# A nanobody against a pomegranate DUF4219 protein

The target is a DUF4219 domain-containing protein from Punica granatum, or possibly a single domain of it: MEAGSSSFPSMAPPMFDGENYQAWVVKMIAYMEGCDLWEVLENDYEVAPLHENPTMNQIKYYKEMTTRKAKVKSCLFATVSPTIFTRIMRYGSAKAIWDFLKSEYEID

The starting binder is a nanobody (VHH): DVQLQASGGGSVQAGGSLRLSCVASQNIDSDTPMGWYRQVPGSQRERVALIVGDRTRYAGSVEGRFTISRDNAKNSIYLQMNNLKPEDSAVYYCRALIDDVYWGQGTQVTVSS

Predicted starting complex, target first:
């Protein structure tokens, strides 16, 4: 799965099988920074619904920001093992998935 | 729409105890990570206790004094806080990863020396 629209060469995101979370999380953050997607998790921004009669710029911004969230969610789904996927598939946002993995696998 | 309702805060002398409660408006299960966080003015929220299934984790500053527990039948988690210290004074928030991230409203804990 492509994890962003950056000019960065197509690189495989780091896979996570439940082992060595500390190393994986550093690599995944770097991957997302390289794809200009880390803001999705770092800021956990909300995308307000479009108002009636939105401008073209408002529509473009809305699509861009919602697409970035969807890309991170898809990336996280694609990079975890099947066992982990069955535990995270119920989450509706990239942030919830990210925080679940942290709660479950971070040593601290 | 999920709501978390936190309660049980208050004022207490050092060495005292308080029990915080957090009730979710939807069913929670054992795979739902839930926890307590606290925040003093000017600082970020810090995780105090986490429960996932039967596993619990605590910040080092509270380990041995605080106990998190879960009652899935009541859709609730609790934080038993014993031997309270002035540095435990903060606004306490509960948090749950049900189908997304949810936060409760804060409940103030004030420990006077």
């Amino acid at each position: 799965m492509e994890a962003g629209s950056s000019s960065f060469p197509s690189m495989a995101p780091p896979m996570f099988d439940g082992e060595n979370y500390q190393a994986w999380v550093v690599k995944m953050i770097a991957y997302m920074e390289g794809c200009d997607l880390w803001e999705v998790l770092e800021n956990d921004y909300e995308v307000a619904p479009l108002h009636e009669n939105p401008t073209m710029n408002q529509i473009k911004y809305y699509k861009e920001m919602t697409t970035r969230k969807a890309k991170v969610k898809s990336c996280l789904f694609a990079t975890v093992s099947p066992t982990i996927f069955t535990r995270i598939m119920r989450y509706g946002s990239a942030k919830a998935i990210w925080d679940f993995l942290k709660s479950e696998y971070e040593i601290d | 729409d999920v709501q978390l309702q936190a309660s049980g805060g208050g004022s207490v002398q050092a060495g005292g105890s308080l029990r915080l409660s957090c009730v979710a408006s939807q069913n929670i299960d054992s795979d739902t990570p839930m926890g307590w966080y606290r925040q003093v003015p000017g600082s970020q929220r810090e995780r105090v206790a986490l429960i996932v299934g039967d596993r619990t984790r605590y910040a080092g500053s509270v380990e041995g004094r605080f106990t998190i527990s879960r009652d899935n039948a009541k859709n609730s988690i609790y934080l038993q806080m014993n031997n309270l210290k002035p540095e435990d004074s903060a606004v306490y928030y509960c948090r749950a990863l049900i189908d997304d991230v949810y936060w409760g409203q804060g409940t103030q804990v004030t420990v006077s020396s």

Residues are numbered sequentially along each chain, without an antibody numbering scheme. The site combines helical residues of the target (Arg87, Lys95, Ala96, Asp99, Phe100, Ser103 and Glu104) with loops (Arg90 to Ser93, Glu106 and Asp108). The binder's CDR1 faces the arginines and Phe100, CDR2 lies near Ser103 and Glu104, and CDR3 runs from the Tyr91 loop onto the following helix.

Every structure and outcome here comes from computer prediction, and none from an assay. Each round makes substitutions in the reference, the best binder design so far, and compares the variant with it.

## Round 1: Asp29Arg + Asp31Ile

In CDR1, Asp29 forms a salt bridge with target Arg90, while Asp31 pairs with target Arg87 and makes a backbone hydrogen bond to Arg90. In silico, Asp29Arg + Asp31Ile should lower affinity for the target. No reliable binding mode emerges. Placing an arginine beside a basic patch may cause repulsion, although the effects of the two substitutions cannot be separated. The starting design remains the reference.

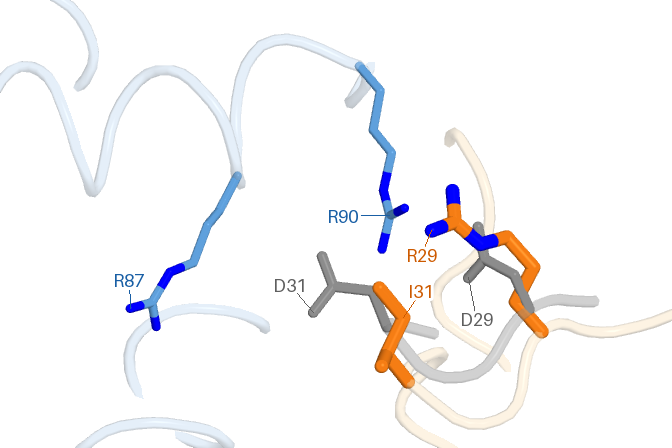
Asp29Arg + Asp31Ile near target Arg87 and Arg90, with old side chains gray, new ones orange and target residues blue. In every panel, a dashed line is a polar contact in that particular model; the text follows the consensus of the predictions, so the two can differ.

## Round 2: Asp99Val + Asp100Asn

In CDR3, the binder's Asp99 hydrogen-bonds to target Gly92, backbone to backbone, and Asp100 hydrogen-bonds to target Ser93. Once Asp99Val + Asp100Asn is introduced, the predicted interaction weakens greatly. The variant cannot be placed on the target with confidence and is dropped. A β-branched valine might distort the loop, or position 100 might need its charge.

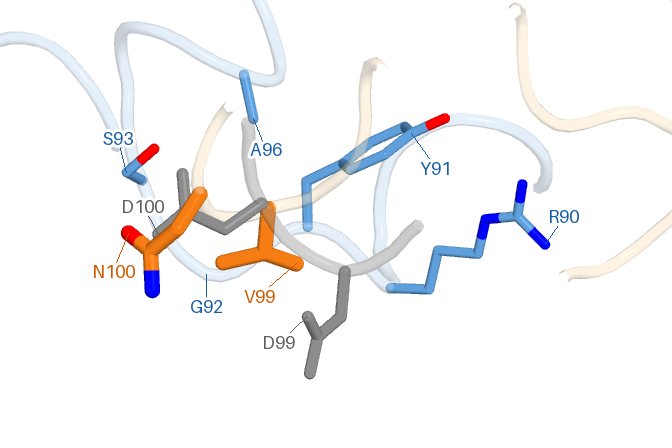
Asp99Val + Asp100Asn, laid onto the reference pose, beside target Arg90 to Ser93 and Ala96.

## Round 3: Leu50Glu

Leu50 in CDR2 rests against target Ser103. The Leu50Glu variant looks, in the model, like a better binder than the reference. Glu50 keeps that contact and adds a hydrogen bond to the serine, while the binder's Arg57 gains one to the backbone of target Lys102. The likely advantage is that a carboxylate can satisfy a hydroxyl that leucine merely covers. This variant becomes the reference.

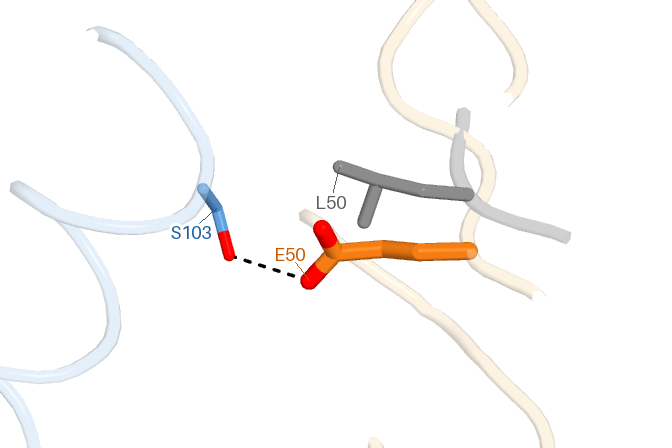
Leu50Glu beside target Ser103.

## Round 4: Tyr58Arg + Ile98Leu

Tyr58 in CDR2 only brushes target Asp108, and Ile98 in CDR3 grazes target Arg90 and Tyr91. All told, the Tyr58Arg + Ile98Leu variant is predicted to bind more weakly. Arg58 finds no lasting partner, and Leu98 stays marginal. The binder's Arg57 gains a salt bridge with target Asp108 but loses its bond to Lys102, and the binder's Leu97 loses its backbone bond to target Tyr91. The cost may therefore be indirect, through disturbed neighbors. Neither substitution is kept.

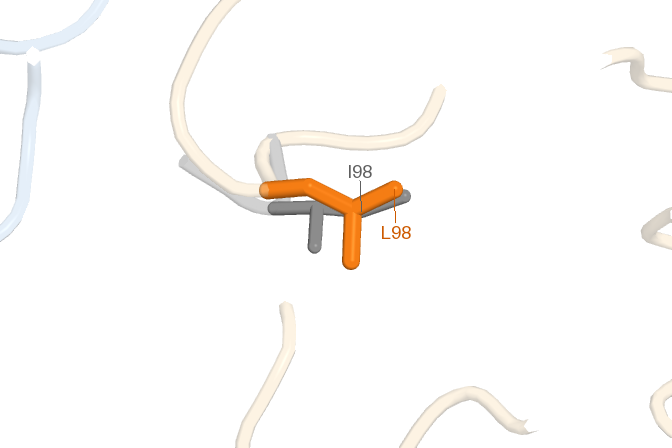
Ile98Leu, with no target residue close enough to be drawn.

## Round 5: Arg57Lys + Leu97Ile

Arg57 in CDR2 hydrogen-bonds to the target backbone at Lys102, Ser103 and Glu106, lies against Ser103 and forms a salt bridge with Glu106. Leu97 in CDR3 makes a backbone bond to target Tyr91 and touches target Asp99 and Phe100. In silico, Arg57Lys + Leu97Ile should raise affinity.

Lys57 retains the backbone bonds to target Ser103 and Glu106 and leans on Asp108. Ile97 nestles among target Tyr91, Ala96 and Asp99, and the binder's Val101 now reaches that aspartate too. Closer CDR3 packing may outweigh the lost polar contacts, but neither substitution can be credited alone. Both are carried forward.

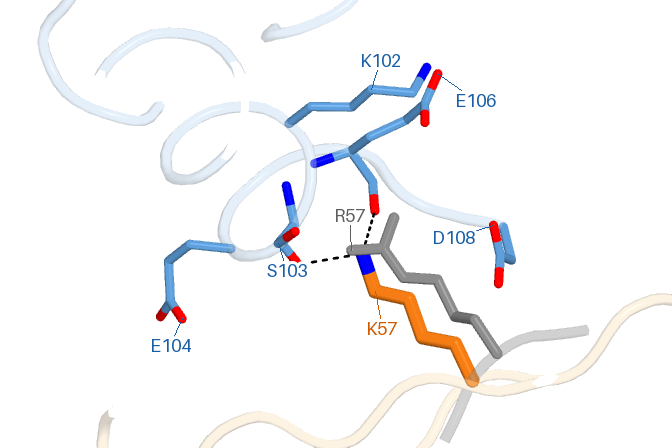
Arg57Lys near target Lys102, Ser103, Glu104, Glu106 and Asp108.

## Round 6: Tyr58Asn + Ile97Val

The binder's Tyr58 is at the fringe, near target Asp108, whereas Ile97 sits against target Tyr91, Ala96 and Asp99. Once Tyr58Asn + Ile97Val is introduced, the modelled interaction weakens sharply. Asn58 remains peripheral. Val97 and Val101 both lose touch with target Asp99, and the binder's Arg95 settles against it while giving up a hydrogen bond to target Ser103. These shifts suggest that valine underfills the space, though Asn58 may contribute. The reference stands.

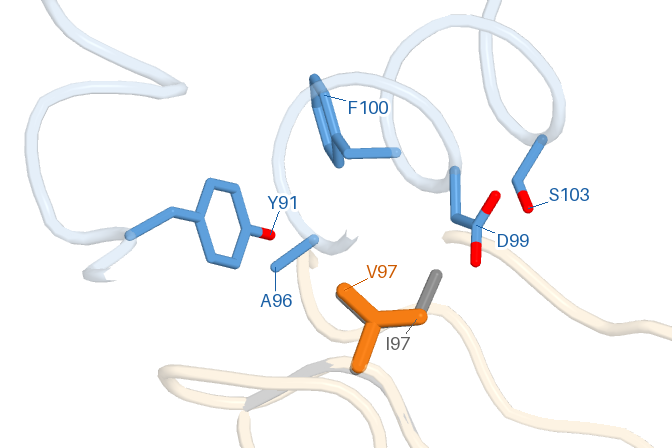
Ile97Val among target Tyr91, Ala96, Asp99, Phe100 and Ser103.

## Round 7: Asp99Asn + Asp100Glu

The binder's Asp99 and Asp100 hold the target loop at Gly92 and Ser93, respectively. The Asp99Asn + Asp100Glu variant looks computationally like neither a better nor a worse binder than the reference. Asn99 preserves the backbone bond, and Glu100 still bonds to target Ser93 while also touching Gly92. Position 99 apparently needs no negative charge, and position 100 has room for a longer acid. The pair is not adopted.

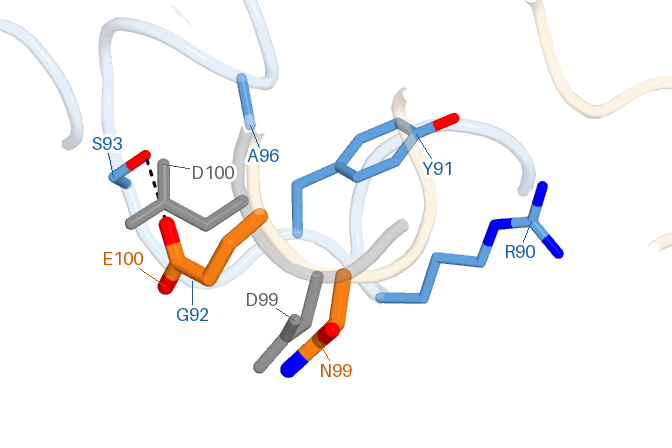
Asp99Asn + Asp100Glu beside target Arg90 to Ser93 and Ala96.

## Round 8: Asp99Arg

This substitution reverses the charge of the binder's Asp99, whose backbone bonds to target Gly92. All told, the Asp99Arg variant is expected to bind about as well as the reference. The Gly92 bond survives, and Arg99 adds one to the backbone of target Arg90 without evident benefit. A contact made through the main chain would explain this indifference to charge. Aspartate is retained.

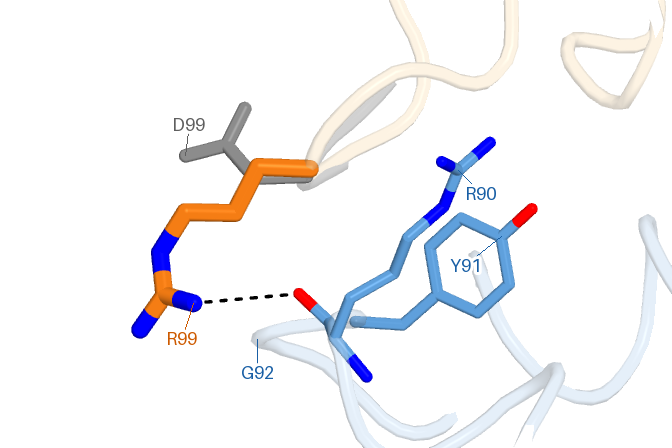
Asp99Arg beside target Arg90, Tyr91 and Gly92.

## Round 9: Lys57Ser + Asp100Ser

The binder's Lys57 bonds to the backbone of target Ser103 and Glu106 and touches Asp108, while its Asp100 bonds to target Ser93. In silico, Lys57Ser + Asp100Ser should lower affinity substantially. The prediction yields no dependable complex. Serine is probably too short to replace lysine's reach, and position 100 again loses its acid, as in round 2. Either could be responsible, and both substitutions are discarded.

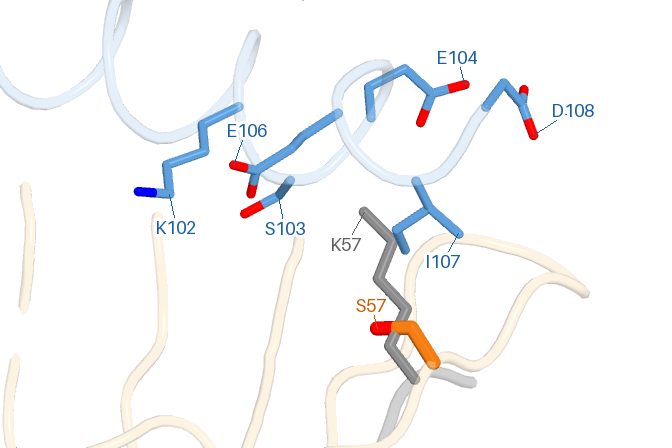
Lys57Ser near target Lys102 to Glu104 and Glu106 to Asp108.

## Round 10: Arg95Asn

Arg95 in CDR3 forms a salt bridge with target Asp99 and a hydrogen bond with target Ser103. Once Arg95Asn is introduced, the predicted interaction becomes far weaker. Asn95 makes no persistent contact with the target. It presumably lacks the length and charge that let arginine engage successive turns of the helix. Arginine stays.

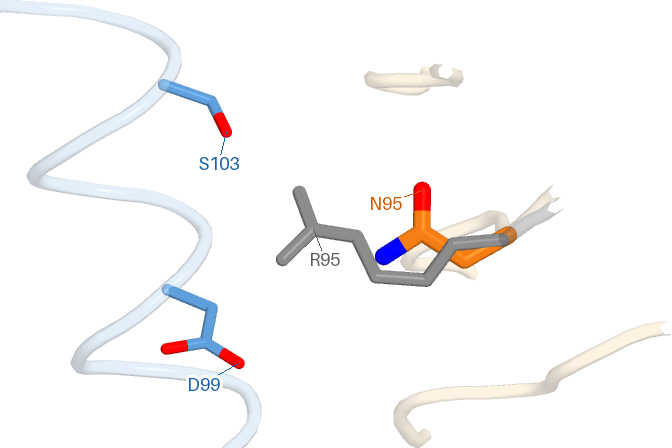
Arg95Asn opposite target Asp99 and Ser103.

## Round 11: Ile97Val

Here the binder's Ile97, in contact with target Tyr91, Ala96 and Asp99, is shortened without any accompanying change. The Ile97Val variant looks like a worse binder than the reference in the prediction. Val97 again falls short of target Asp99, and the binder's Arg95 again trades its bond to target Ser103 for packing against Asp99. The missing methyl group seems to matter, though the loss is smaller than in round 6. Isoleucine is kept.

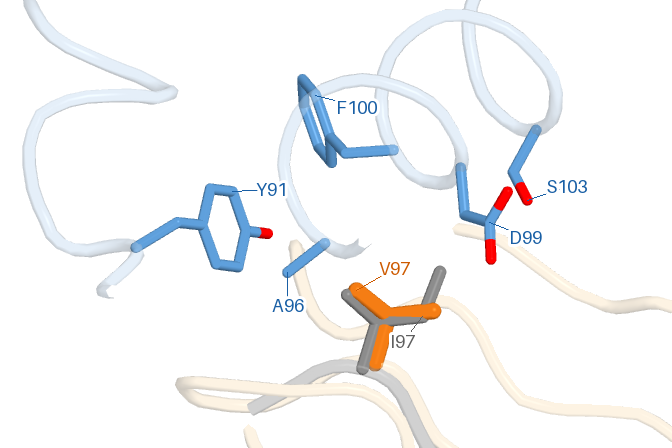
Ile97Val among target Tyr91, Ala96, Asp99, Phe100 and Ser103.

## Round 12: Tyr58Gly + Ile97Leu

The binder's Tyr58 skims target Asp108, and its Ile97 contacts target Tyr91, Ala96 and Asp99. All told, the Tyr58Gly + Ile97Leu variant is modelled as binding no differently. Gly58 stays marginal. Leu97 touches target Tyr91, Asp99 and Phe100 and regains its backbone bond to Tyr91, while the binder's Ile98 adds one to target Arg90.

These gains may offset the loss of the binder's Val101 contact with target Asp99 and its Arg95 bond to target Ser103. Leucine, equal in size to isoleucine, appears acceptable in this setting. The reference is unchanged.

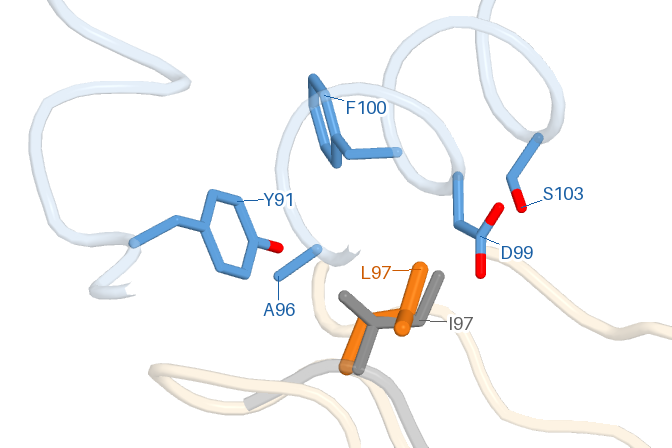
Ile97Leu among target Tyr91, Ala96, Asp99, Phe100 and Ser103.

## Round 13: Arg55Ala + Ile98Val

Arg55 in CDR2 grips target Glu104 through a salt bridge and a hydrogen bond to its backbone, while the binder's Ile98 only grazes target Tyr91. In silico, Arg55Ala + Ile98Val should reduce affinity. Ala55 has no stable contact, and Val98 is as peripheral as its predecessor. Losing the charge pair is the likelier cause, although it is not tested alone. The variant is set aside.

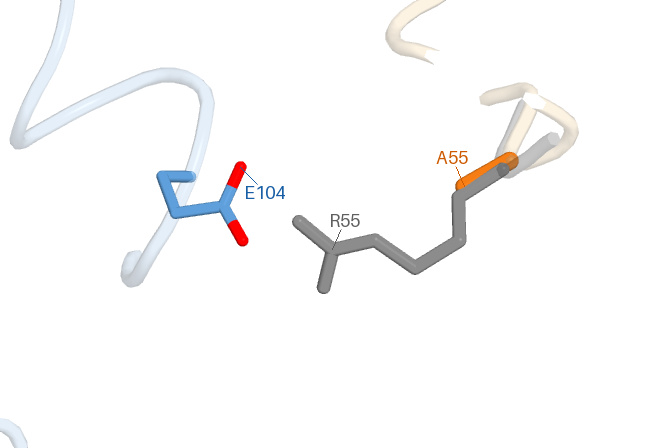
Arg55Ala opposite target Glu104.

## Round 14: Pro33Leu + Val52Ile

Pro33 in CDR1 lies against target Phe100 and Ser103, and Val52 in CDR2 has only glancing contact with target Ser103 and Glu104. Once Pro33Leu + Val52Ile is introduced, the computed interaction strengthens. Leu33 keeps proline's contacts and extends to target Glu104, while Ile52 lightly touches target Arg87, Phe100 and Glu104. The larger aliphatic groups probably cover the surface around the aromatic ring more fully. The pair shares the credit and enters the reference.

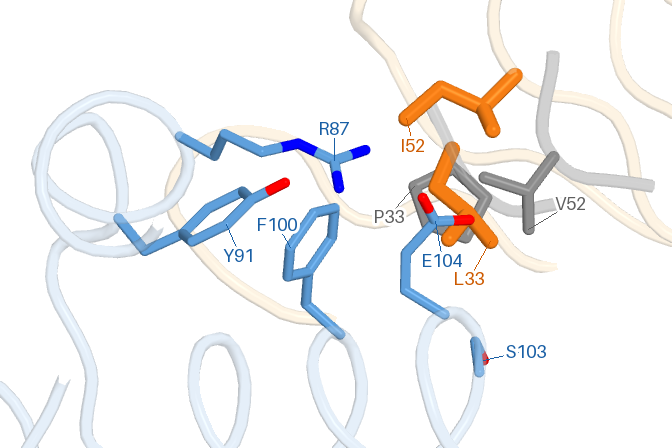
Pro33Leu + Val52Ile near target Arg87, Tyr91, Phe100, Ser103 and Glu104.

## Round 15: Leu33Thr + Ile97Phe

The binder's Leu33 covers target Phe100, Ser103 and Glu104, and its Ile97 now meets target Phe100 as well as Tyr91, Ala96 and Asp99. The Leu33Thr + Ile97Phe variant looks, by prediction, like a far worse binder than the reference. Thr33 scarcely reaches target Phe100, and Phe97 exchanges target Ala96 for Ser103.

The whole binder shifts, breaking its Asp29 salt bridge with target Arg90 and pulling its Val101 away from target Lys95 and Asp99. Too little bulk at one position and too much at the other may spoil the fit. Neither substitution is kept.

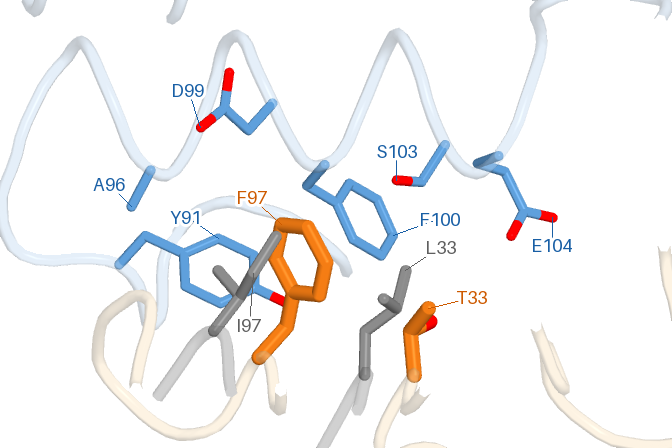
Leu33Thr + Ile97Phe near target Tyr91, Ala96, Asp99, Phe100, Ser103 and Glu104.

## Round 16: Asp31Ser + Tyr58Asn

The binder's Asp31 now forms a salt bridge with target Arg90, and its Tyr58 still just brushes target Asp108. All told, the Asp31Ser + Tyr58Asn variant is predicted to bind much as the reference does. Ser31 hydrogen-bonds to target Arg90, Asn58 stays at the edge, and the binder's Asp29 loses its own salt bridge to that arginine. Charge pairing here seems dispensable in this background. The reference carries on unaltered.

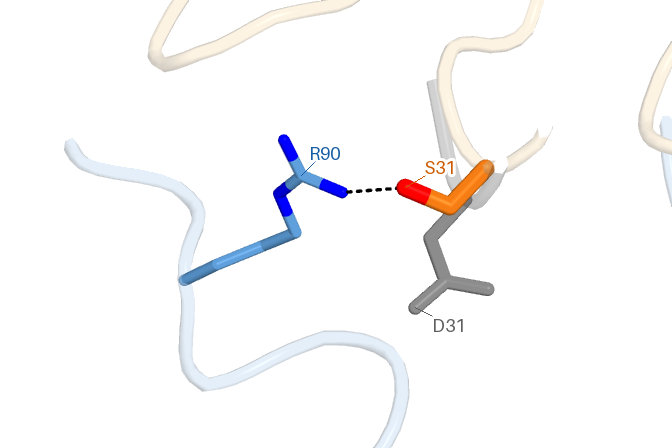
Asp31Ser beside target Arg90.

## Round 17: Ile97Phe

An aromatic ring replaces the binder's Ile97, which sits among target Tyr91, Ala96, Asp99 and Phe100. In silico, Ile97Phe alone should lower affinity. Phe97 keeps these contacts except for Ala96. The binder's Leu33 loses target Ser103 and Glu104, and its Val101 loses target Lys95, as though the ring props the surfaces apart. The larger loss in round 15 suggests that Thr33 carries a cost of its own. Isoleucine remains.

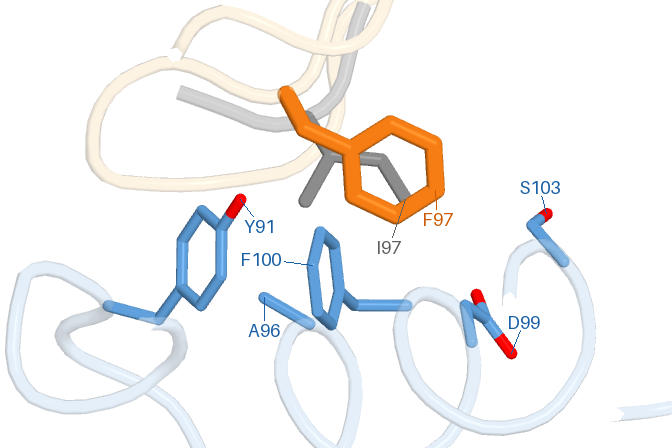
Ile97Phe among target Tyr91, Ala96, Asp99, Phe100 and Ser103.

## Round 18: Val101Lys

Val101 in CDR3 fits against target Lys95, Ala96 and Asp99. Once Val101Lys is introduced, the interaction is expected to weaken greatly. Lys101 forms a salt bridge with target Asp99 but forfeits valine's packing, and the binder's Leu33 loses target Glu104. The new ion pair apparently cannot repay the lost fit, and target Lys95 may also repel the added charge. Valine is retained.

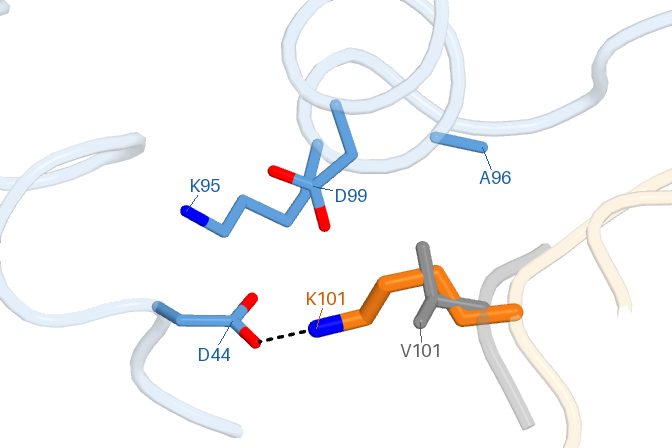
Val101Lys near target Asp44, Lys95, Ala96 and Asp99.

## Round 19: Asp31Ile

A hydrophobic side chain replaces the binder's Asp31, which pairs with target Arg90. The Asp31Ile variant looks, in the model, like neither a better nor a worse binder than the reference. Ile31 rests against target Arg90, so packing plausibly compensates for the salt bridge. This points toward Asp29Arg as the main problem in round 1, although the background has since changed. The substitution is not adopted.

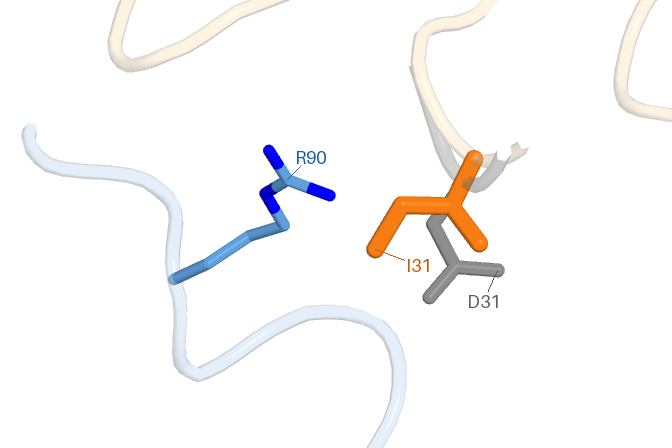
Asp31Ile beside target Arg90.

## The resulting design

The best design overall is that of round 14, carrying Pro33Leu + Leu50Glu + Val52Ile + Arg57Lys + Leu97Ile: DVQLQASGGGSVQAGGSLRLSCVASQNIDSDTLMGWYRQVPGSQRERVAEIIGDRTKYAGSVEGRFTISRDNAKNSIYLQMNNLKPEDSAVYYCRAIIDDVYWGQGTQVTVSS

It is predicted to bind far better than the starting nanobody, and its interface is modelled with confidence. That model also shows a salt bridge from the binder's framework Arg47 to target Asp108.

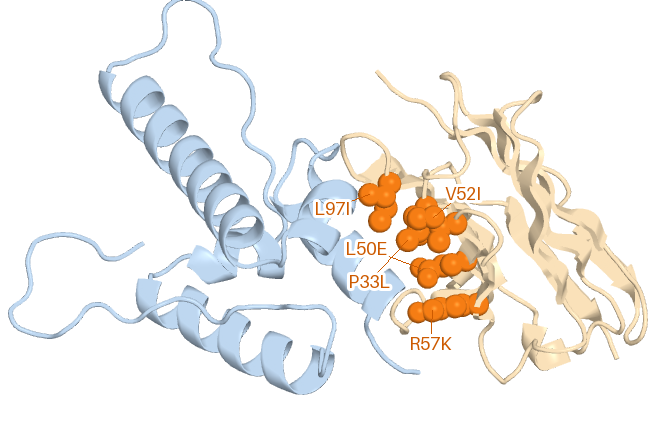
The final complex, with the target pale blue, the binder pale orange and side chains that differ from the start as orange spheres.

## What this target wants from a binder

The predictions favor well-fitted aliphatic side chains along the target helix from Lys95 to Glu104. Binder position 97 suits isoleucine or leucine, with valine apparently too small and phenylalanine too large. Position 101 does much better with valine than with lysine. Leucine at 33, introduced together with isoleucine at 52, covers target Phe100.

Around this packing, the predictions favor polar groups with enough reach: the binder's Glu50 at target Ser103, and its Arg95 near target Asp99 and Ser103. Paired substitutions suggest, less firmly, keeping binder Arg55 for target Glu104, a long basic residue at 57 for the target backbone around Ser103, and an acid at 100 for target Ser93.

Binder position 31 tolerates serine or isoleucine, and position 99 tolerates asparagine or arginine while its backbone holds target Gly92. Position 58 makes little contact and accepts glycine or asparagine in some combinations. The predictions argue against shortening the long polar side chains, changing the bulk at 97, trading snug packing for a salt bridge and, tentatively, placing a positive charge at 29 beside target Arg90.